# Fitting a nanobody to the CI repressor of phage 186

A phenylalanine on a beta strand marks this site on the CI repressor of phage 186. With a nearby methionine and isoleucine it offers a hydrophobic surface, bordered by acidic and basic side chains. The structures here are models, so every effect on binding is a prediction, not a measurement.

Target: MEWLVTGAGRKFDDGQLDIFKIPKKKLIDGQLFDANYLMFDKAFFLPSQPQMKEPQVILDGEIQYIADCKFAEVYDGKWLVDIEGKISIRDLTRIPIRRVRVSGVGMAFDCELDDIKVLARIVMTCS

Starting nanobody: EVQLVESGGGLVQAGGSLRLSCVASGISSGLPSMAWYRQPPGNERDWVATIFTRSTNYADSVKGRFTVSRDNAKNTLYLQMNSLEPEDTATYYCWDQFNDIWGQGTLVTVSS

Predicted structure:
Amino acid sequence: MEWLVTGAGRKFDDGQLDIFKIPKKKLIDGQLFDANYLMFDKAFFLPSQPQMKEPQVILDGEIQYIADCKFAEVYDGKWLVDIEGKISIRDLTRIPIRRVRVSGVGMAFDCELDDIKVLARIVMTCS
Amino acid sequence: EVQLVESGGGLVQAGGSLRLSCVASGISSGLPSMAWYRQPPGNERDWVATIFTRSTNYADSVKGRFTVSRDNAKNTLYLQMNSLEPEDTATYYCWDQFNDIWGQGTLVTVSS
Repeated sequence: MEWLVTGAGRKFDDGQLDIFKIPKKKLIDGQLFDANYLMFDKAFFLPSQPQMKEPQVILDGEIQYIADCKFAEVYDGKWLVDIEGKISIRDLTRIPIRRVRVSGVGMAFDCELDDIKVLARIVMTCS
Repeated sequence: EVQLVESGGGLVQAGGSLRLSCVASGISSGLPSMAWYRQPPGNERDWVATIFTRSTNYADSVKGRFTVSRDNAKNTLYLQMNSLEPEDTATYYCWDQFNDIWGQGTLVTVSS
């Protein structure tokens, strides 16, 4: 009996690791589909990365991304975006007066920030 | 697979008008974001216009003379070109910005 050996039983349980259970989605033809979960220890994230509020794992082809669906503003970086109903991962570069350059697939193009819907910030790329 | 086919090009006198069409096939959903580009003879491709559902943008050189529109029921992008000038002579291409797909182009020649 495990409890009898220590005299306190579960008193010396390994304590629960700080584990994230992160929902996983697949990105196929511009649409997100629910998938399984990814479990990982929070301690394996880089110390320099901001703490995530609403994490998701996005599988796009053979590349897995870790994204945070909660963000205050859009800044230069990699983002999950919805462009008129089609979802993709793009690099965004802010341009004065509420514009953005969208790149990462073919030739870059510029648009108003309101022409796209930004869904999540990409925190990590795993390939 | 998505394919784009431009048409409506031809020879027109300065001051005239043409309407270009870009018909998309192989689409699983509508035309989310589209653009027109043009390539003058011996030159690089230049941006002409871009259309989203809520906005259109034009190059300064065509603003006020060209109008981009689309008909999602027909999967067709249009470019109405008015007050044409010899400098508008180019091969005109449509571009699906989301999928990075180009048409083969349609030639517009504006004579003086």

Numbering is sequential along each chain and follows no antibody scheme. Initially, the binder's Trp95 and Gln97 rest on that phenylalanine, the target's Phe109, while its Tyr37, Trp95 and Trp102 meet the target's Met107. The binder's CDR2 loop faces the target's Glu84 and Asp115, and Phe98 in CDR3 lies along target residues 83 to 90. Each step mutates the template, meaning the best design so far, and is compared with it.

## Serine 29 to arginine, arginine 54 to isoleucine, serine 55 to threonine

This triple mutant ranks far worse than the starting design. Ser29 only grazed the target's Lys86, and Arg54 its Asp114 and Asp115, while Ser55 hydrogen-bonded to Asp115. The variant has no reliable docked position, so the loss cannot be traced to any one mutation.

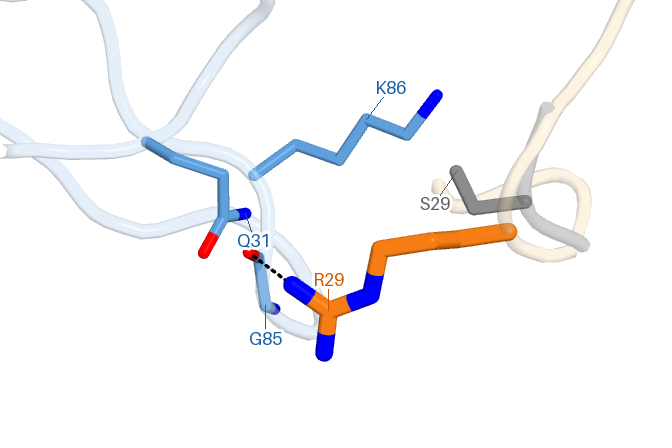
Serine 29 to arginine near the target's Gln31, Gly85 and Lys86, with the old side chain gray, the new one orange and target residues blue. The close-ups each come from a single predicted structure, whose polar contacts are dashed; the discussion ignores those that don't recur across predictions.

## Phenylalanine 98 to tyrosine

Tyrosine here is predicted to bind better, and the variant becomes the template. Like phenylalanine, it packs against the target's Ile83, Lys86, Ile87 and Ser88 and makes a backbone hydrogen bond to Arg90. Its hydroxyl adds a bond to the backbone of Ile87, probably explaining the gain.

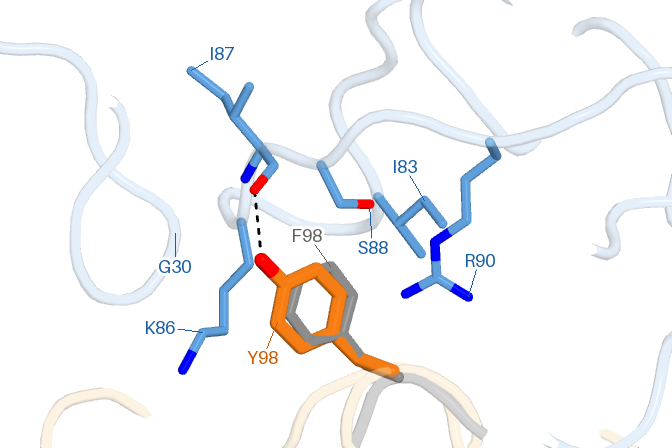
Phenylalanine 98 to tyrosine beside the target's Ile83, Lys86, Ile87, Ser88 and Arg90.

## Serine 33 to asparagine, threonine 53 to histidine, tyrosine 98 to phenylalanine

Together these score far below the template, with no dependable pose. Ser33 only brushed the target's Ile83 and Glu84, but Thr53 held Glu84 through backbone and side-chain hydrogen bonds. Phe98 docked in the starting design, so suspicion falls on the bulkier residues at 33 and 53, which this step cannot separate.

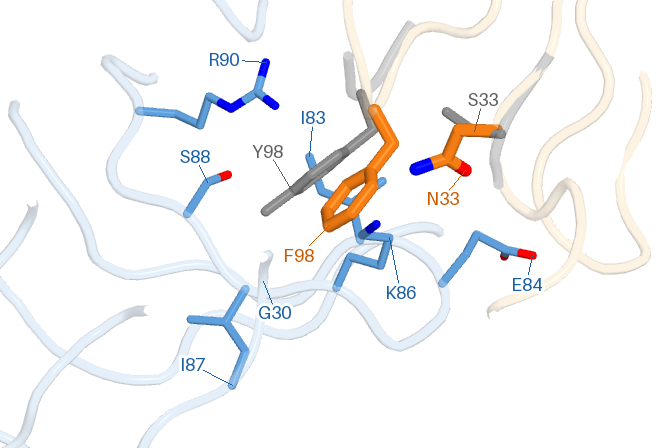
Tyrosine 98 to phenylalanine and serine 33 to asparagine, overlaid on the template's pose near the target's Ile83, Glu84 and Lys86.

## Phenylalanine 52 to methionine, arginine 54 to lysine, serine 55 to arginine

The rebuilt CDR2 ranks better, and all three mutations are carried forward. Met52 keeps the packing against the target's Glu84 and Asp115, though not the ring's contacts with Phe109 and Cys111. Where Arg54 had no steady partner, Lys54 forms a salt bridge with Asp114 and hydrogen-bonds to its backbone. Arg55 replaces serine's hydrogen bond with salt bridges to Asp114 and Asp115, and also leans on Glu112. Matching positive charges to this acidic patch is the likely benefit, though the mutations arrive together.

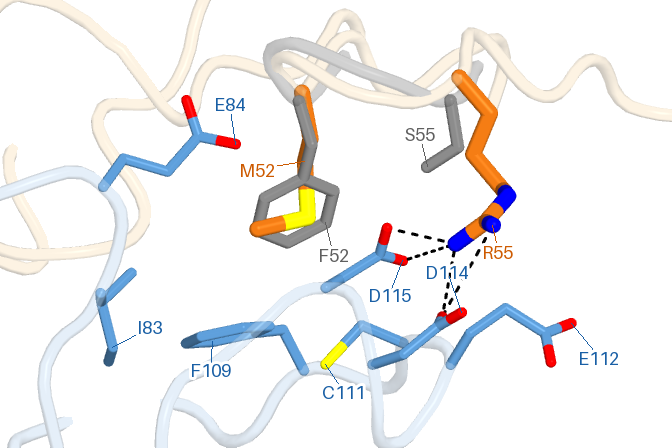
Phenylalanine 52 to methionine and serine 55 to arginine by the target's Glu84, Phe109, Glu112, Asp114 and Asp115.

## Methionine 52 to lysine

With lysine, the nanobody is expected to be a far weaker binder, and its placement becomes uncertain. Met52 packed against the target's Glu84 and Asp115, which might seem to invite a positive charge. But Phe109 and Cys111 are close too, and burying a charge among them may be costly.

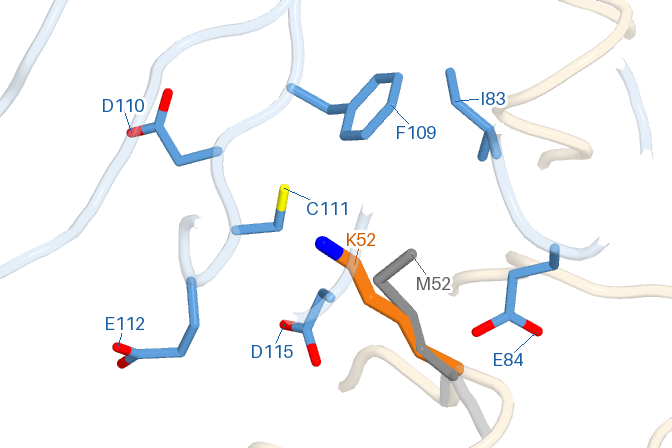
Methionine 52 to lysine, overlaid on the template's pose among the target's Glu84, Phe109, Cys111 and Asp115.

## Lysine 54 to tyrosine

This mutation ranks far worse. Lysine's salt bridge and hydrogen bond to the target's Asp114 vanish, and tyrosine finds no lasting contact. The binder's Arg55 also loses Asp114, suggesting that the two basic residues hold this edge cooperatively.

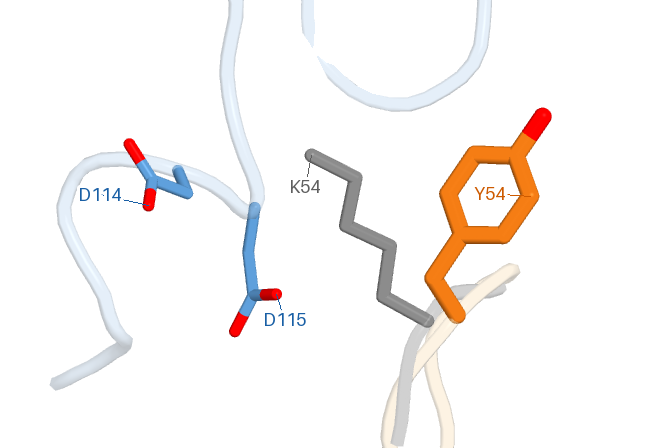
Lysine 54 to tyrosine beside the target's Asp114 and Asp115.

## Proline 32 to valine

Valine scores level with the template and is not kept. Both small nonpolar residues pack against the target's Glu84 from CDR1. The binder's Ser33 gains a backbone hydrogen bond to Glu84, without evident benefit.

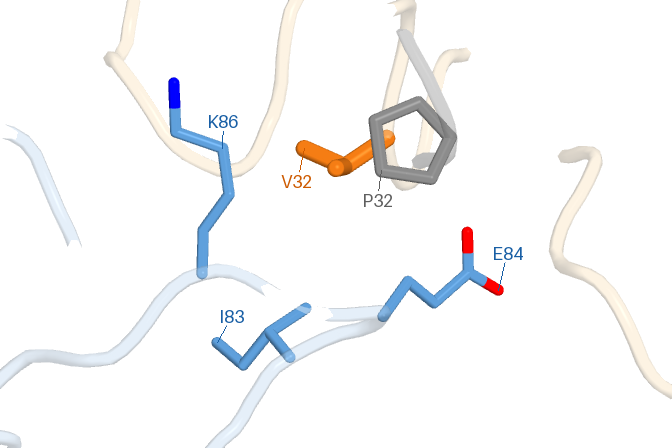
Proline 32 to valine near the target's Ile83, Glu84 and Lys86.

## Methionine 52 to tyrosine, glutamine 97 to glycine, tyrosine 98 to phenylalanine

This combination is predicted to bind far worse and yields no trustworthy complex. Glycine removes the side chain that rested on the target's Phe109, Phe98 lacks the hydroxyl that reached Ile87, and Tyr52 brings a polar ring where methionine packed against Glu84 and Asp115. Any of these could contribute.

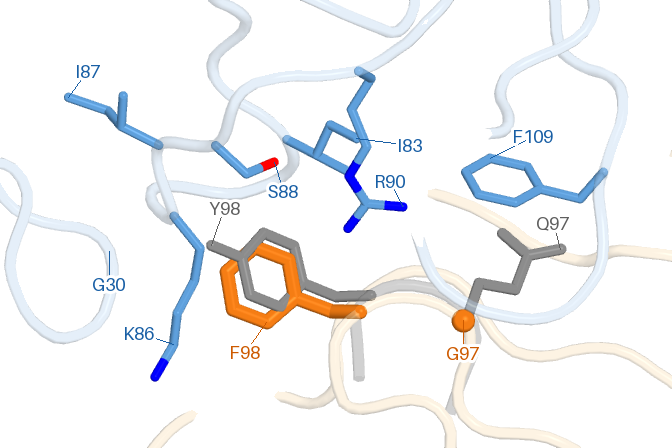
Tyrosine 98 to phenylalanine and glutamine 97 to glycine near the target's Ile87, Arg90 and Phe109.

## Tryptophan 95 to tyrosine

The variant ranks about the same, so Trp95 stays. Tryptophan covered the target's Met107 and Phe109, whereas tyrosine packs only against Met107 and hydrogen-bonds to its backbone. The binder's Tyr98 also slips off Ile83. The new bond may offset the lost packing.

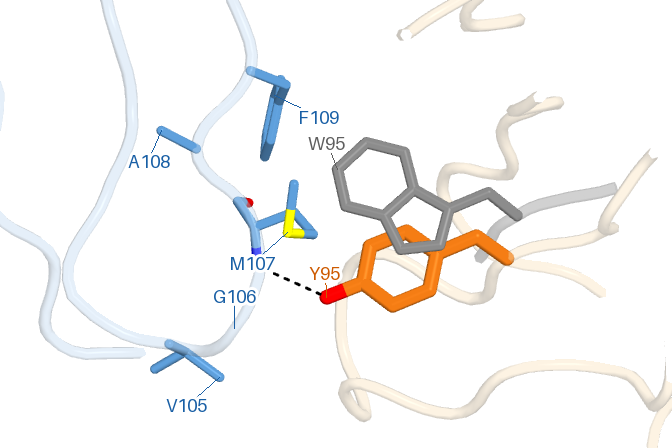
Tryptophan 95 to tyrosine by the target's Met107, Ala108 and Phe109.

## Methionine 52 to arginine, arginine 55 to valine, tyrosine 98 to histidine

These mutations score far below the template, and no pose can be trusted. Arg52 introduces a charge where lysine already fared poorly. Val55 cannot form salt bridges with the target's Asp114 and Asp115, and His98 replaces the ring lying along Ile83 and Lys86 to Ser88. Their separate costs are unknown.

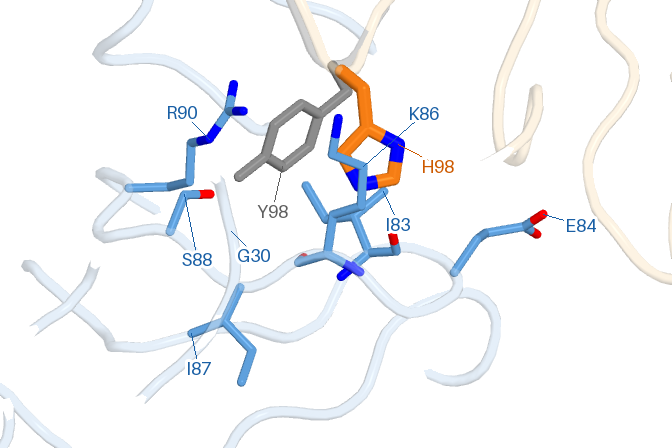
Tyrosine 98 to histidine, overlaid on the template's pose by the target's Ile83, Lys86, Ser88 and Arg90.

## Tyrosine 98 to arginine

Arginine at this position ranks worse. Tyrosine's packing and its bonds to the target's Ile87 and Arg90 give way to a backbone hydrogen bond with Lys86, and the nanobody shifts. Its Ser33, Tyr37 and Arg45 find new contacts, but Trp95 leaves the target's Met107 and Phe109, and the binder's Arg70 loses its salt bridge to Glu84. A positive charge probably sits poorly near the target's Lys86 and Arg90.

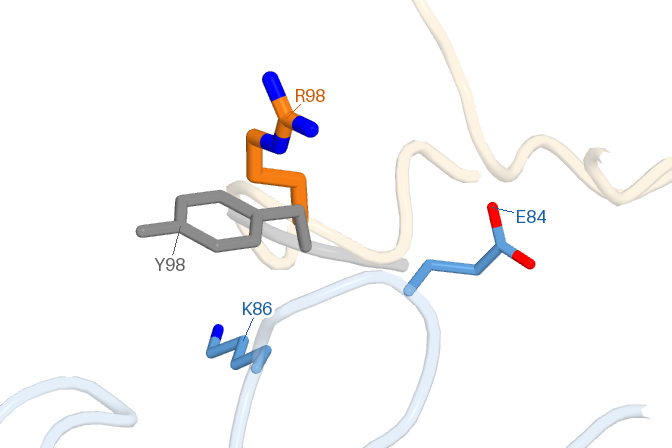
Tyrosine 98 to arginine near the target's Glu84 and Lys86, with the template overlaid on the variant's pose.

## Tyrosine 98 to valine

Valine is predicted to bind about as well, and the template keeps tyrosine. The smaller residue retains packing against the target's Ile83 and Lys86 and the backbone bond to Arg90, but gives up Ile87 and Ser88. The binder's Asn99 gains a hydrogen bond to Lys86, perhaps compensating, while its Arg70 loses Glu84. A ring is apparently not essential here.

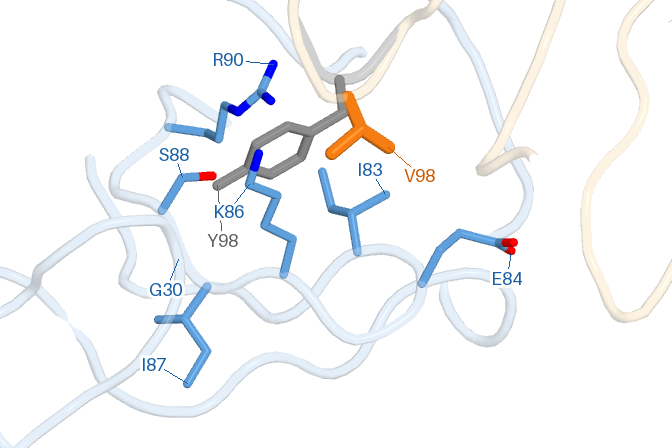
Tyrosine 98 to valine beside the target's Ile83, Lys86, Ile87 and Arg90.

## Methionine 52 to tyrosine, arginine 55 to serine, tyrosine 98 to phenylalanine

The result is expected to be a far weaker binder, with no settled docking. Ser55 cannot make arginine's salt bridges to the target's Asp114 and Asp115, Phe98 drops the hydroxyl that bonded to Ile87, and Tyr52 replaces the methionine against Glu84. The step does not show which matters most.

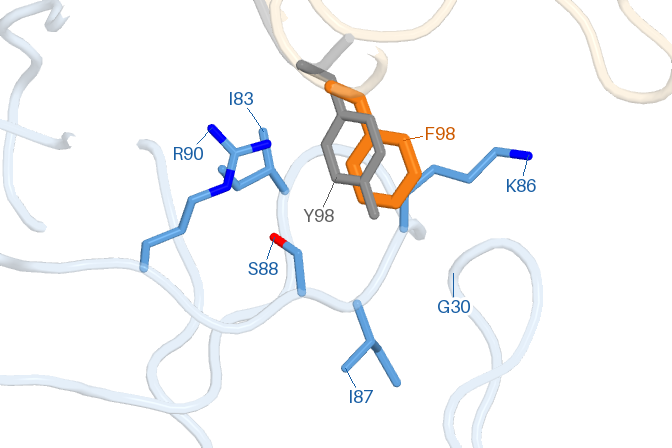
Tyrosine 98 to phenylalanine near the target's Lys86, Ile87, Ser88 and Arg90.

## Arginine 55 to serine

On its own, this reversal ranks far worse. Serine still hydrogen-bonds to the target's Asp115, but the salt bridges and the packing against Glu112 are gone, and a new contact between the binder's Pro32 and the target's Lys86 does not compensate. This isolates Arg55 as important in the rebuilt CDR2, most likely for its charge and reach.

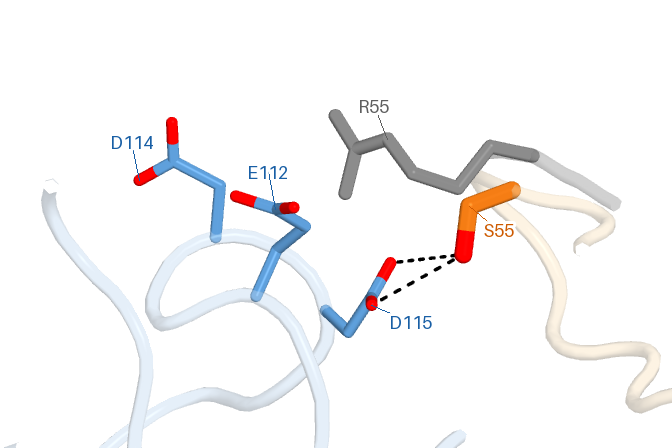
Arginine 55 to serine facing the target's Glu112, Asp114 and Asp115.

## Glutamine 97 to tyrosine

This variant scores far above the template and replaces it. Glutamine packed only against the target's Phe109, while tyrosine spans Phe109 and Ile83 and makes a backbone hydrogen bond to Arg90. In the binder's framework, Trp47 now meets Phe109 and Asp110, and Tyr37 bonds to the backbone of Ala108.

The binder's Arg70 loses its salt bridge, and Tyr98 leaves Ile83 and Ile87 for the target's Asp29 and Gly30. Fuller coverage of the hydrophobic surface seems to outweigh those losses.

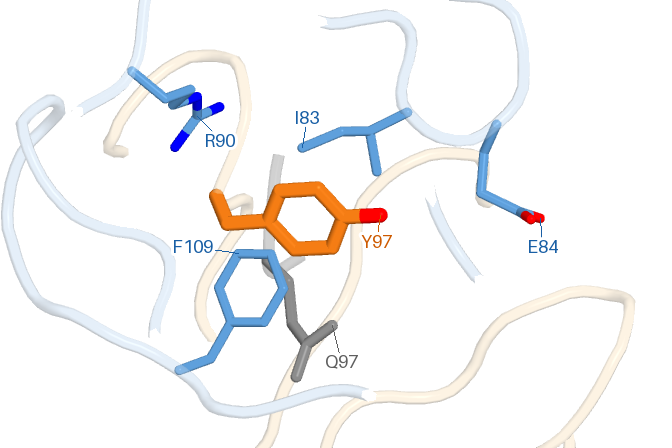
Glutamine 97 to tyrosine among the target's Ile83, Glu84, Arg90 and Phe109.

## Serine 33 to threonine, tyrosine 97 to aspartate, tyrosine 98 to serine

This set is predicted to bind worse. Thr33, like serine, hardly reaches the target. Asp97 forms a salt bridge with the target's Arg90 but abandons Ile83 and Phe109, and Ser98 trades the ring's contacts for a backbone bond to Lys86. The binder's Trp95 also loses Met107 and Ala108. The new polar bonds, and small gains elsewhere, apparently cannot replace that packing.

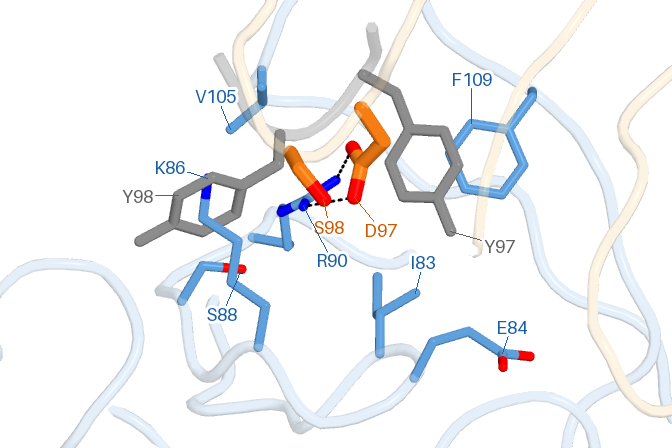
Tyrosine 97 to aspartate and tyrosine 98 to serine near the target's Ile83, Lys86, Arg90 and Phe109.

## Threonine 50 to glycine, tyrosine 97 to leucine, tyrosine 98 to isoleucine

The triple mutant ranks far worse. Gly50 loses threonine's contact with the target's Phe109, and Leu97 keeps Phe109 but loses Ile83 and Arg90. Ile98 packs against Ile83, Glu84 and Lys86, away from Asp29 and Gly30. The binder's Ser33 and Arg55 gain polar contacts, while its Met52 and Trp95 shed some packing. Thinner coverage of Phe109 is a plausible cause, though no mutation is isolated.

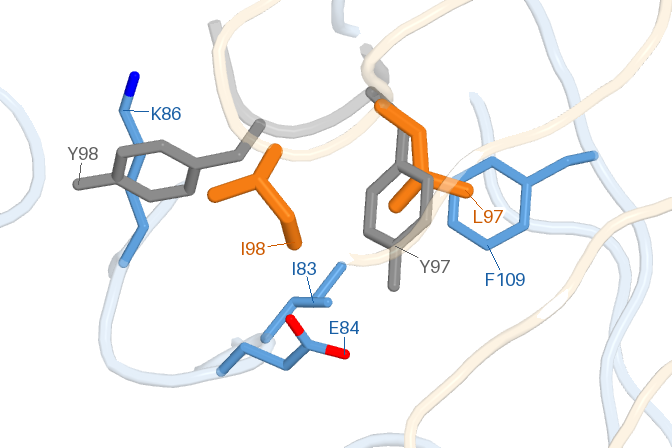
Tyrosine 98 to isoleucine and tyrosine 97 to leucine by the target's Ile83, Lys86 and Phe109, with the template overlaid on the variant's pose.

## What this target wants from a binder

The best design carries Met52, Lys54, Arg55, Tyr97 and Tyr98. It ranks far better than the start, and its modelled interface is confident.

Final nanobody: EVQLVESGGGLVQAGGSLRLSCVASGISSGLPSMAWYRQPPGNERDWVATIMTKRTNYADSVKGRFTVSRDNAKNTLYLQMNSLEPEDTATYYCWDYYNDIWGQGTLVTVSS

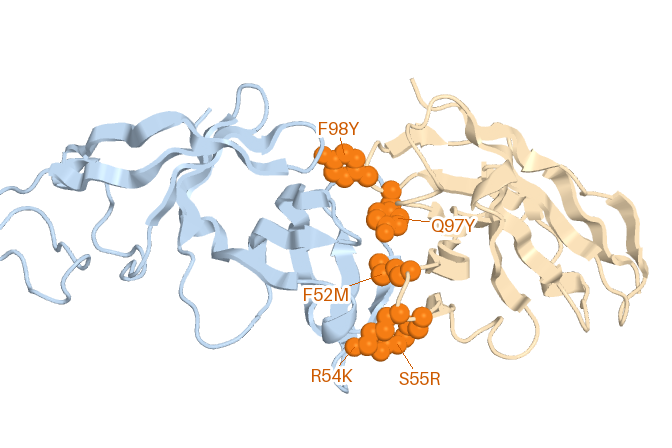
The whole final complex, with the target pale blue, the binder pale orange and side chains that differ from the start as orange spheres.

The predictions favor broad, uncharged packing over the target's Phe109 and Met107. Tyrosine at binder position 97 links Phe109 to Ile83, supported by an aromatic residue at 95 and by the framework's Tyr37, Trp47 and Trp102. Position 52 suits a nonpolar side chain such as methionine. Position 98 favors tyrosine over phenylalanine, although valine does as well before Tyr97 arrives.

At the acidic edge, the models favor the binder's Lys54 and Arg55 against the target's Asp114 and Asp115, and its Thr53 keeps hydrogen-bonding to Glu84. Positive charge needs careful placement, since lysine at 52 and arginine at 98 are both predicted to weaken binding. The predictions also argue against removing the charge at 54 or 55, or exchanging both CDR3 tyrosines for smaller residues.